Q: What are the target and the starting binder?

A: The target is an SRPBCC family protein from Cellulosimicrobium: MGGTLFDREVSSTVAVAAPVEQAWRALLIVLGAEADVPGVPVAFGAMAGRLRDAVPGDGLAVRARVGGRAYELSAHLVPRGAQCDLTVDAAPDDVDGAQTDGRWHHHQAYQAMKRLVRALAREVSRVAGDAAGPVAR

The binder is a nanobody, numbered sequentially along its chain: QVQLQESGGGLVQAGGSLRLSCVASGRTSGLYSMVWFRQAPGKERKFVAAISGGITIYAESVKGRFTISRDNAKNTVHLQMNSLKPEDTAVYYCHSQDRSTGIEYWGKGTQVTVSS

Folding the sequences together gives this model.
């Protein structure tokens, strides 16, 4: 295995001031999903991919590419009263060990993916919160 | 490249209606969701409504009064605004993002002014 084994996965968790149903719709909207079924195209920032799995109101997974690297990105909603928490995770999708020219490329990929995952979580929280209004706090 | 152009803004009395349009032109095949935002003077930009395929979501403050829809041409999104209030006064922007590049596109905005 190339690169840093301890940095294979990144994660971001945000509070969402909305019920889980609103957070789910916001997640799909932010990803540009046209439906919550496997195979539909999705995108966010530099990430493009396809839904691999979706359980409405619970979570989804994306088979994604960022900067020529393959990742599995997942998002999960956990209800918390009238609101929820959103966790977005990403992990390398076990590339075939193609020659890399060193750690610098892995660090940039991990840092870019950390930024992307954090931005996605924040945008879903913003859209869901804006849509739900103050009552769903 | 992609350009987004809003139209349909104007001055209207409270209780009136306006219909905004956002037309996407250029290489639009990579765009996914279309989002309306609005920005009142001196305030930050606020989400209004979004559409992606059959999925829609609205800000609570506009739910039941505004309807987002797509034209059959699929390059035009409309925002039907009914029962307008002075609080709806803002510049309305449409926004989208290219799926393949991640590049974000914003329209120039259209002014909506609702007088009491």
């Amino acid at each position: 295995m190339g690169g840093t084994l301890f940095d294979r996965e990144v994660s971001s968790t945000v509070a969402v001031a909305a019920p889980v149903e609103q957070a789910w719709r916001a997640l799909l909207i932010v990803l540009g999903a046209e439906a919550d079924v496997p195979g539909v195209p999705v995108a966010f920032g530099a990430m493009a991919g396809r839904l691999r799995d979706a359980v409405p109101g619970d979570g989804l997974a994306v088979r994604a590419r960022v900067g020529g690297r393959a990742y599995e990105l997942s998002a999960h909603l956990v209800p918390r009263g009238a609101q929820c928490d959103l966790t977005v995770d990403a992990a390398p999708d076990d590339v075939d060990g193609a020659q890399t020219d060193g750690r610098w490329h892995h660090h940039q990929a991990y840092q870019a993916m950390k930024r992307l995952v954090r931005a996605l979580a924040r945008e879903v929280s913003r859209v869901a919160g804006d849509a739900a209004g103050p009552v769903a706090r | 490249q992609v350009q987004l152009q809003e139209s349909g803004g104007g001055l209207v009395q409270a209780g009136g209606s306006l219909r905004l349009s956002c037309v996407a032109s250029g290489r639009t095949s990579g765009l996914y969701s279309m989002v309306w935002f609005r920005q009142a003077p001196g305030k930050e930009r606020k989400f209004v409504a979004a559409i992606s395929g059959g999925i829609t979501i609205y800000a609570e403050s506009v739910k039941g009064r505004f309807t987002i829809s797509r034209d059959n041409a699929k390059n035009t999104v409309h925002l039907q605004m009914n029962s307008l209030k002075p609080e709806d006064t803002a510049v309305y922007y449409c926004h989208s993002q290219d799926r393949s590049t991640g590049i974000e596109y914003w329209g120039k905005g259209t002014q909506v002014t609702v007088s009491s």

Q: Where do they meet?

A: The site spans the target's helix around Ile29, the loop from Gly32 to Asp36, a strand at Ala43 and Phe44, and another helix around Ala131. All structures and outcomes here are computed, with no measured affinities behind them.

Q: What does tyrosine 58 to leucine do? This CDR2 residue only grazes the target's Ala131.

A: The score is essentially unchanged, so the parent stays. Leucine grazes Ala131 too, suggesting the ring adds little.

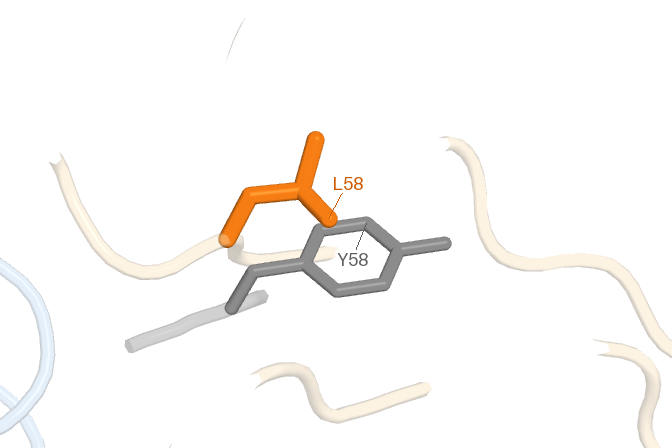
Tyrosine 58 to leucine, with no target residue near enough to draw; close-ups show old side chains gray, new ones orange and target residues blue. These views use one predicted model apiece and draw its polar contacts as dashes; some don't hold up in repeat predictions, and the text doesn't count them.

Q: What about glycine 30 to serine, tyrosine 32 to glycine, serine 52 to glycine and isoleucine 55 to valine together? In CDR1, Gly30 has no steady contact and Tyr32 touches the target's Ala43. In CDR2, Ser52 meets target Ile29 and hydrogen-bonds to the Gly32 and Ala33 backbone, while Ile55 covers Leu28, Ile29, Glu34 and Ala35.

A: This mutant is far inferior by the score and has no reliable placement. Losing the serine hydroxyl may matter, but no replacement is isolated.

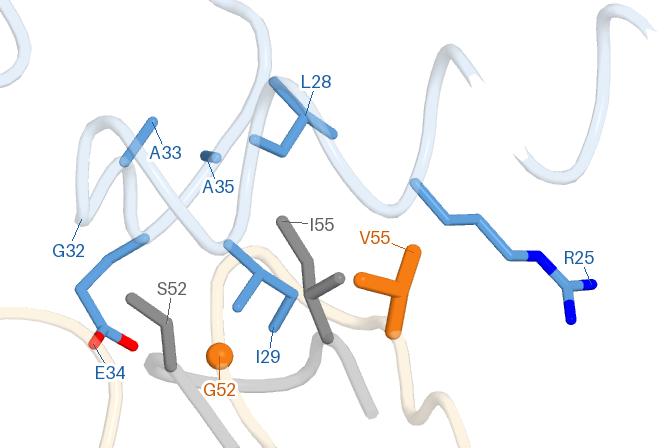
Isoleucine 55 to valine and serine 52 to glycine, near target Ile29, Gly32 and Ala33.

Q: And tyrosine 32 to phenylalanine, serine 33 to proline, threonine 101 to serine and glycine 102 to phenylalanine? Tyr32 touches target Ala43, Ser33 hydrogen-bonds to Ile29's backbone, and the two CDR3 residues have no steady contacts.

A: The predicted effect is positive, making this the parent. Pro33 rests on target Ile29 and Phe102 on Phe44 and Gly45, while Phe32 and Ser101 make no lasting contact. The new nonpolar packing may outweigh lost hydrogen bonds, including Ser52's to target Ala33.

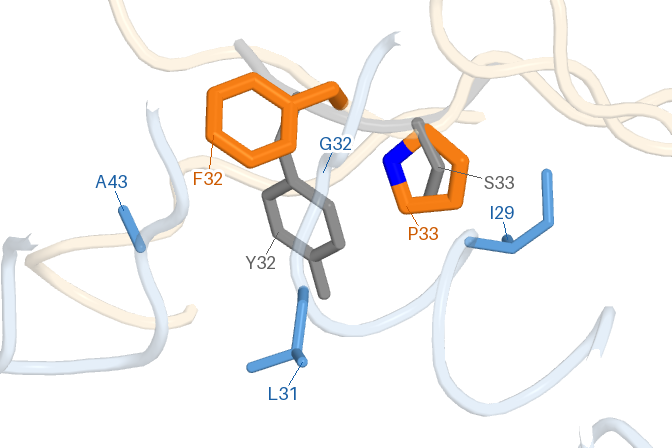
Tyrosine 32 to phenylalanine and serine 33 to proline, near target Ile29 and Ala43, with the old binder laid onto the new pose.

Q: How does glycine 53 to leucine fare? It sits in CDR2, brushing target Ala33 and Glu34.

A: It is predicted to destabilize the complex. Leucine packs against Glu34, but the binder's Gly54 loses its backbone hydrogen bond to that residue. The turn may need glycine's flexibility.

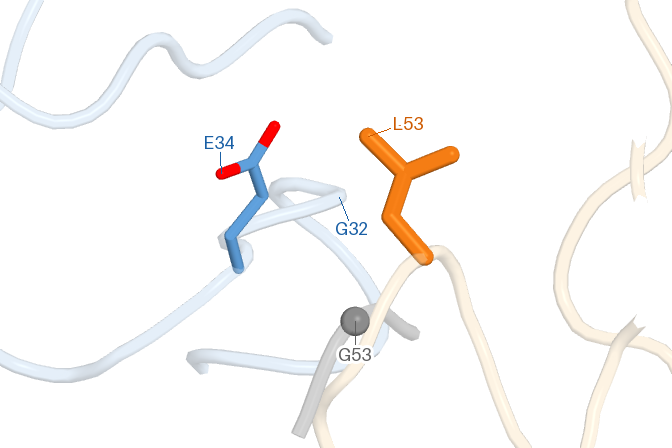
Glycine 53 to leucine, beside target Gly32 and Glu34.

Q: What of phenylalanine 32 to tyrosine, isoleucine 55 to valine, isoleucine 57 to threonine and phenylalanine 102 to tyrosine? Phe32 has no steady partner. Ile55 covers the target's Ile29 patch, Ile57 touches Gln22, Arg25, Ala26 and Ala131, and Phe102 lies on Phe44 and Gly45.

A: The predicted effect is strongly negative, with no dependable pose. Adding hydroxyls at packing positions could be costly, though the replacements cannot be separated.

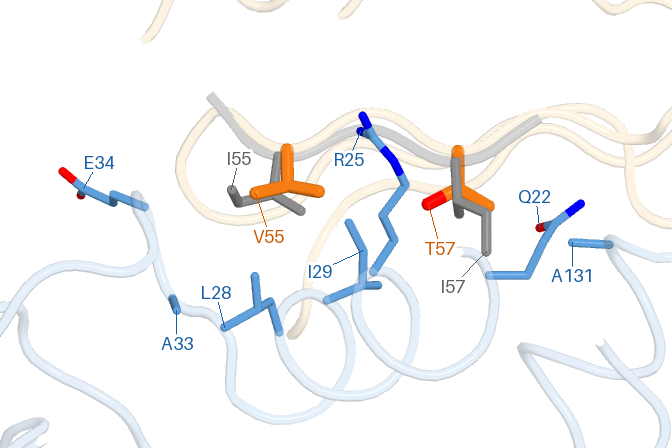
Isoleucine 57 to threonine and isoleucine 55 to valine, laid onto the parent's pose near target Arg25, Ile29 and Ala131.

Q: Take arginine 99 to histidine, in CDR3. Its backbone hydrogen-bonds to that of target Gly45.

A: Histidine is superior by the score and is carried forward. It keeps that bond and packs on Ala43, while the binder's Phe32 gains contact with target Leu31. A compact ring may fit better than a long, charged chain.

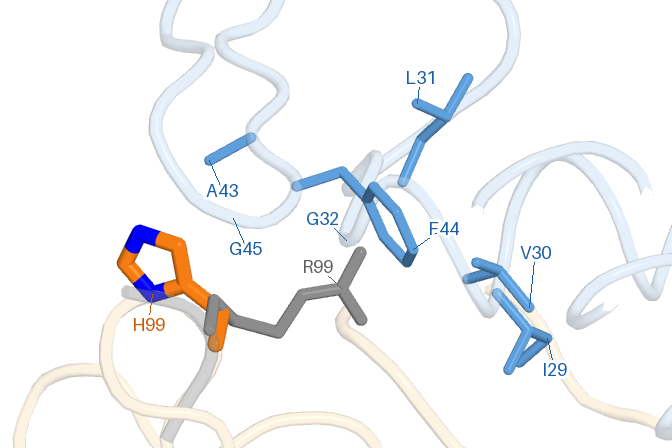
Arginine 99 to histidine, near target Leu31, Ala43 and Gly45.

Q: What happens with phenylalanine 102 to isoleucine, where the ring lies on target Phe44 and Gly45?

A: The mutant is predicted to destabilize the complex greatly. Isoleucine touches Gly45 and Ala46, the binder shifts, and His99 loses its backbone bond despite new contacts elsewhere. A branched chain probably cannot mimic the flat ring.

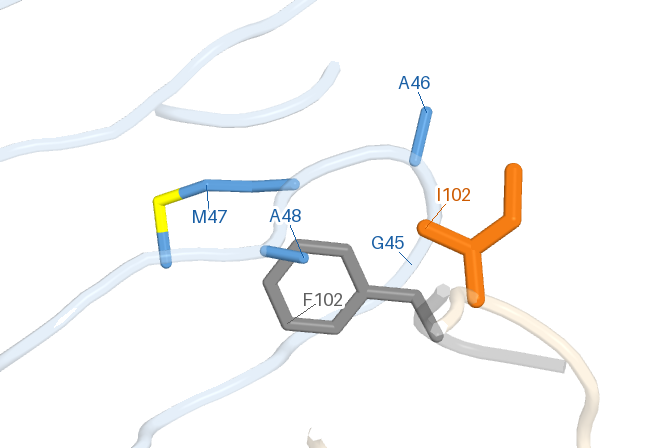
Phenylalanine 102 to isoleucine, near target Gly45 and Ala46, with the old binder laid onto the new pose.

Q: And isoleucine 55 to glycine? It covers target Leu28, Ile29, Glu34 and Ala35.

A: By the score this is far inferior, and no convincing pose emerges. Removing the side chain likely strips out a hydrophobic anchor.

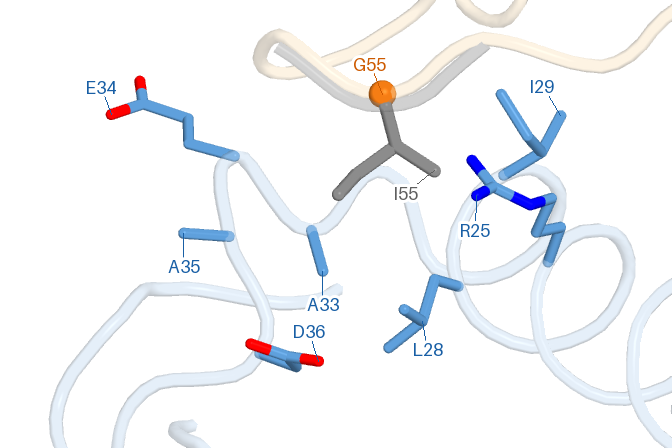
Isoleucine 55 to glycine, laid onto the parent's pose near target Leu28, Ile29 and Ala35.

Q: How about isoleucine 51 to leucine, at a CDR2 position that just skims target Ile29?

A: The predicted effect is large and negative. Leucine skims Ile29 likewise, so the contacts offer no explanation.

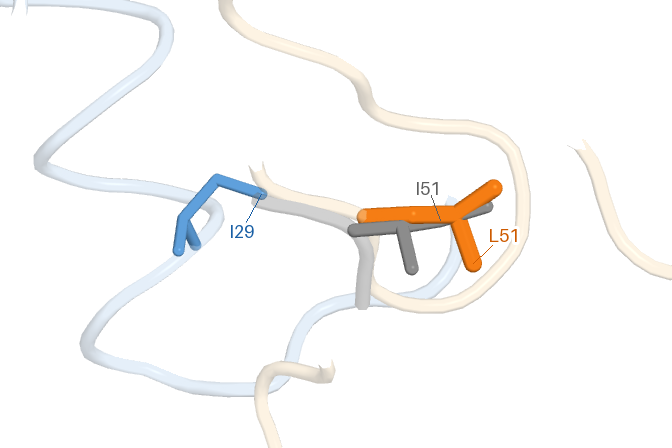
Isoleucine 51 to leucine, near target Ile29.

Q: What does serine 52 to lysine do? The serine sits against target Ile29.

A: Lysine is far inferior by the score, leaving the placement uncertain. A long, charged chain probably cannot fit so close to the target's loop.

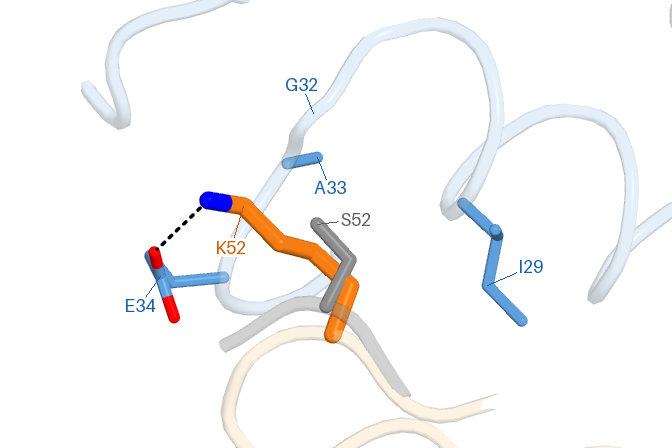
Serine 52 to lysine, beside target Ile29, Gly32 and Ala33.

Q: And phenylalanine 102 to leucine, again over target Phe44 and Gly45?

A: The predicted effect is negative, though milder than isoleucine's. Leucine retains only Gly45. Both aliphatic replacements lose Phe44, suggesting that the aromatic contact matters.

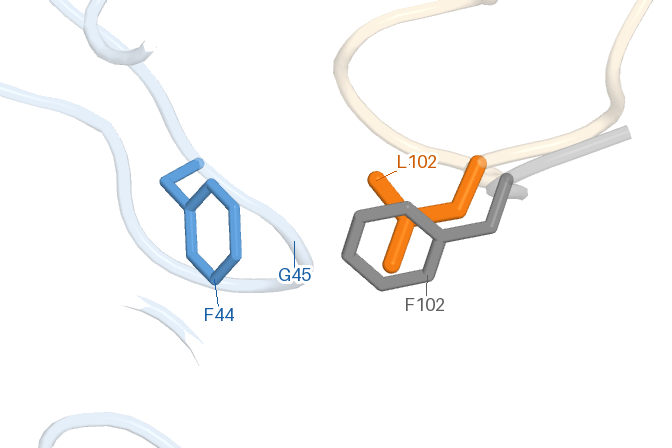
Phenylalanine 102 to leucine, beside target Phe44 and Gly45.

Q: Consider phenylalanine 32 to tyrosine, isoleucine 51 to valine, threonine 56 to isoleucine and tyrosine 58 to valine. Phe32 touches target Leu31, Gly32 and Ala43, and Ile51 skims Ile29. The backbones of Thr56 and Tyr58 hydrogen-bond to target Arg25 and Gln22, respectively.

A: Together they are predicted to destabilize the complex severely. Tyr32 gains a hydrogen bond to target Glu34, but both backbone bonds disappear. CDR2 may sit less well, though no single replacement can be blamed.

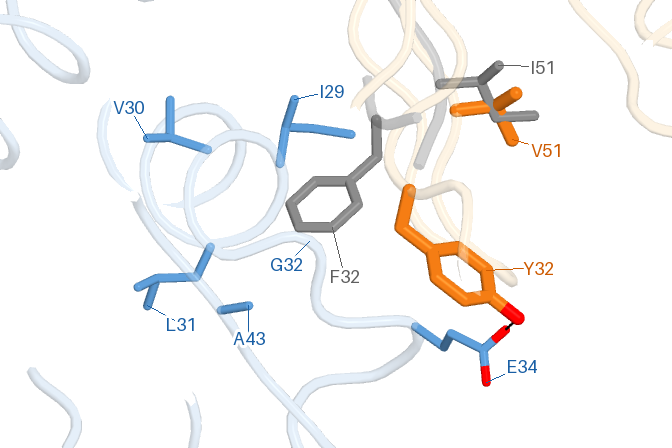
Phenylalanine 32 to tyrosine and isoleucine 51 to valine, near target Ile29, Gly32 and Glu34.

Q: What about phenylalanine 32 to glycine, given its contacts with target Leu31, Gly32 and Ala43?

A: The predicted effect is positive, and this mutant becomes the parent. The glycine has no steady contact, but Ser52 regains hydrogen bonds to the target's Gly32 and Ala33 backbone. Removing the ring may let CDR2 settle against that loop.

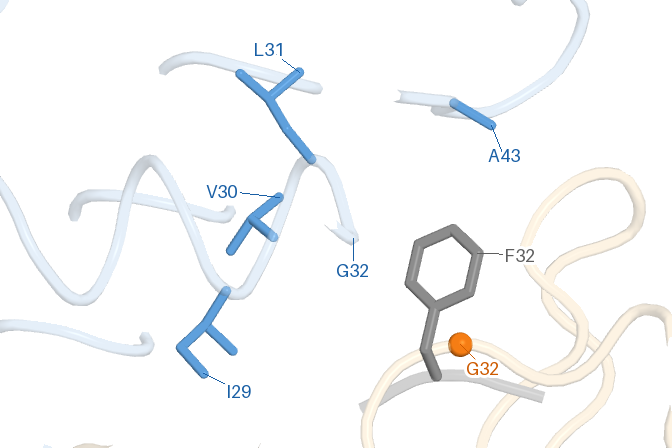
Phenylalanine 32 to glycine, near target Leu31, Gly32 and Ala43.

Q: How do isoleucine 55 to glycine, threonine 56 to glycine, isoleucine 57 to phenylalanine and histidine 99 to arginine fare together? Both isoleucines pack around target Ile29, Thr56 bonds to Arg25, and His99 meets Ala43 and Gly45.

A: The combination is far inferior by the score and lacks a trustworthy pose. Glycine at 55 could suffice to explain this, judging by its earlier effect alone.

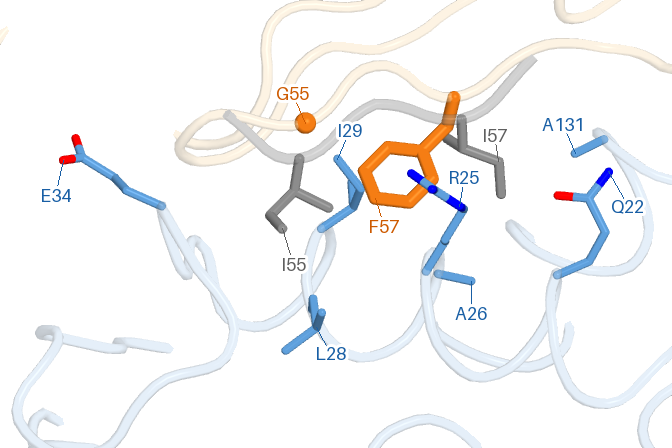
Isoleucine 57 to phenylalanine and isoleucine 55 to glycine, laid onto the parent's pose near target Arg25, Ile29 and Ala131.

Q: And histidine 99 to arginine alone? Histidine packs on target Ala43 and bonds to Gly45 through its backbone.

A: Arginine is predicted to destabilize the complex. Both contacts persist, so they do not explain the drop, but the preference for histidine repeats.

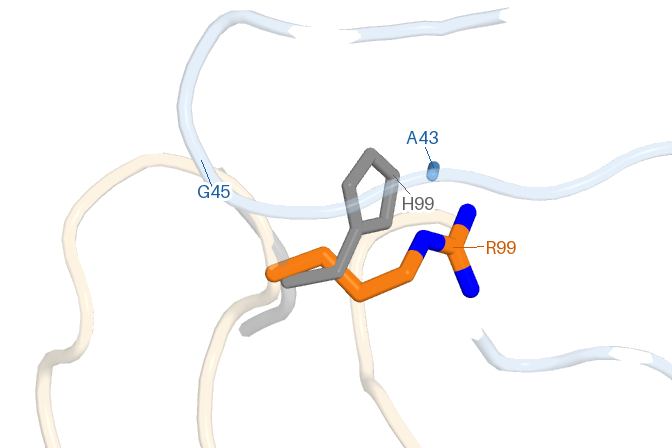
Histidine 99 to arginine, beside target Ala43 and Gly45.

Q: What does isoleucine 55 to valine do alone, against target Leu28, Ile29, Glu34 and Ala35?

A: The predicted effect is neutral, and the parent stays. Valine keeps all four contacts, so it probably was not the sole problem in the earlier combinations.

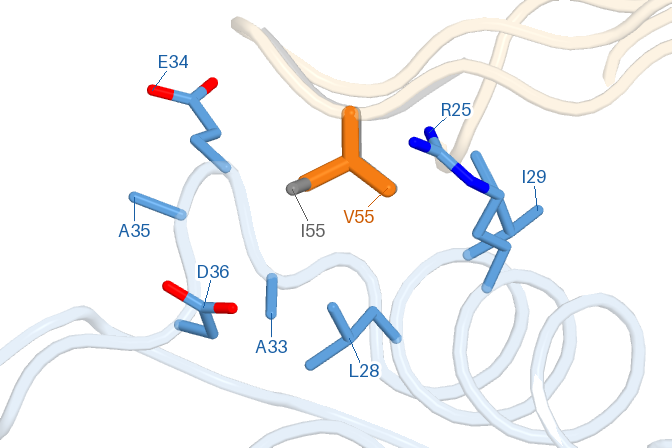
Isoleucine 55 to valine, near target Leu28, Ile29, Glu34 and Ala35.

Q: Which design is best overall?

A: The one carrying Gly32, Pro33, His99, Ser101 and Phe102 is far superior to the start by the score, with a confidently predicted interface: QVQLQESGGGLVQAGGSLRLSCVASGRTSGLGPMVWFRQAPGKERKFVAAISGGITIYAESVKGRFTISRDNAKNTVHLQMNSLKPEDTAVYYCHSQDHSSFIEYWGKGTQVTVSS

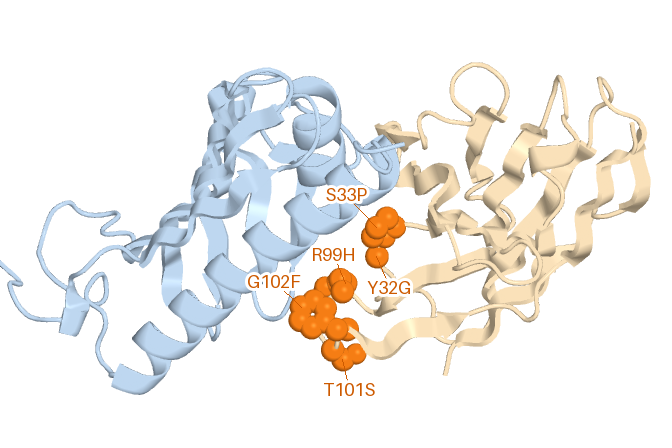
The final complex, target pale blue and binder pale orange, with side chains that differ from the start as orange spheres.

Q: What does this target want from a binder?

A: The predictions favor nonpolar packing around its Ile29, with isoleucine or valine at binder position 55. Pro33 and Ile57 join in, and framework Phe47 and Glu60 meet target Ala131, though none of these four is tested alone. CDR2 does best with Ile51, a small hydrogen-bonding Ser52 and a flexible Gly53. Along the target's strand, the predictions favor histidine at binder position 99 and phenylalanine at 102, while glycine beats phenylalanine at 32. They disfavor leucine at 51, bulk at 52 or 53, glycine at 55, arginine at 99 and aliphatic replacements at 102.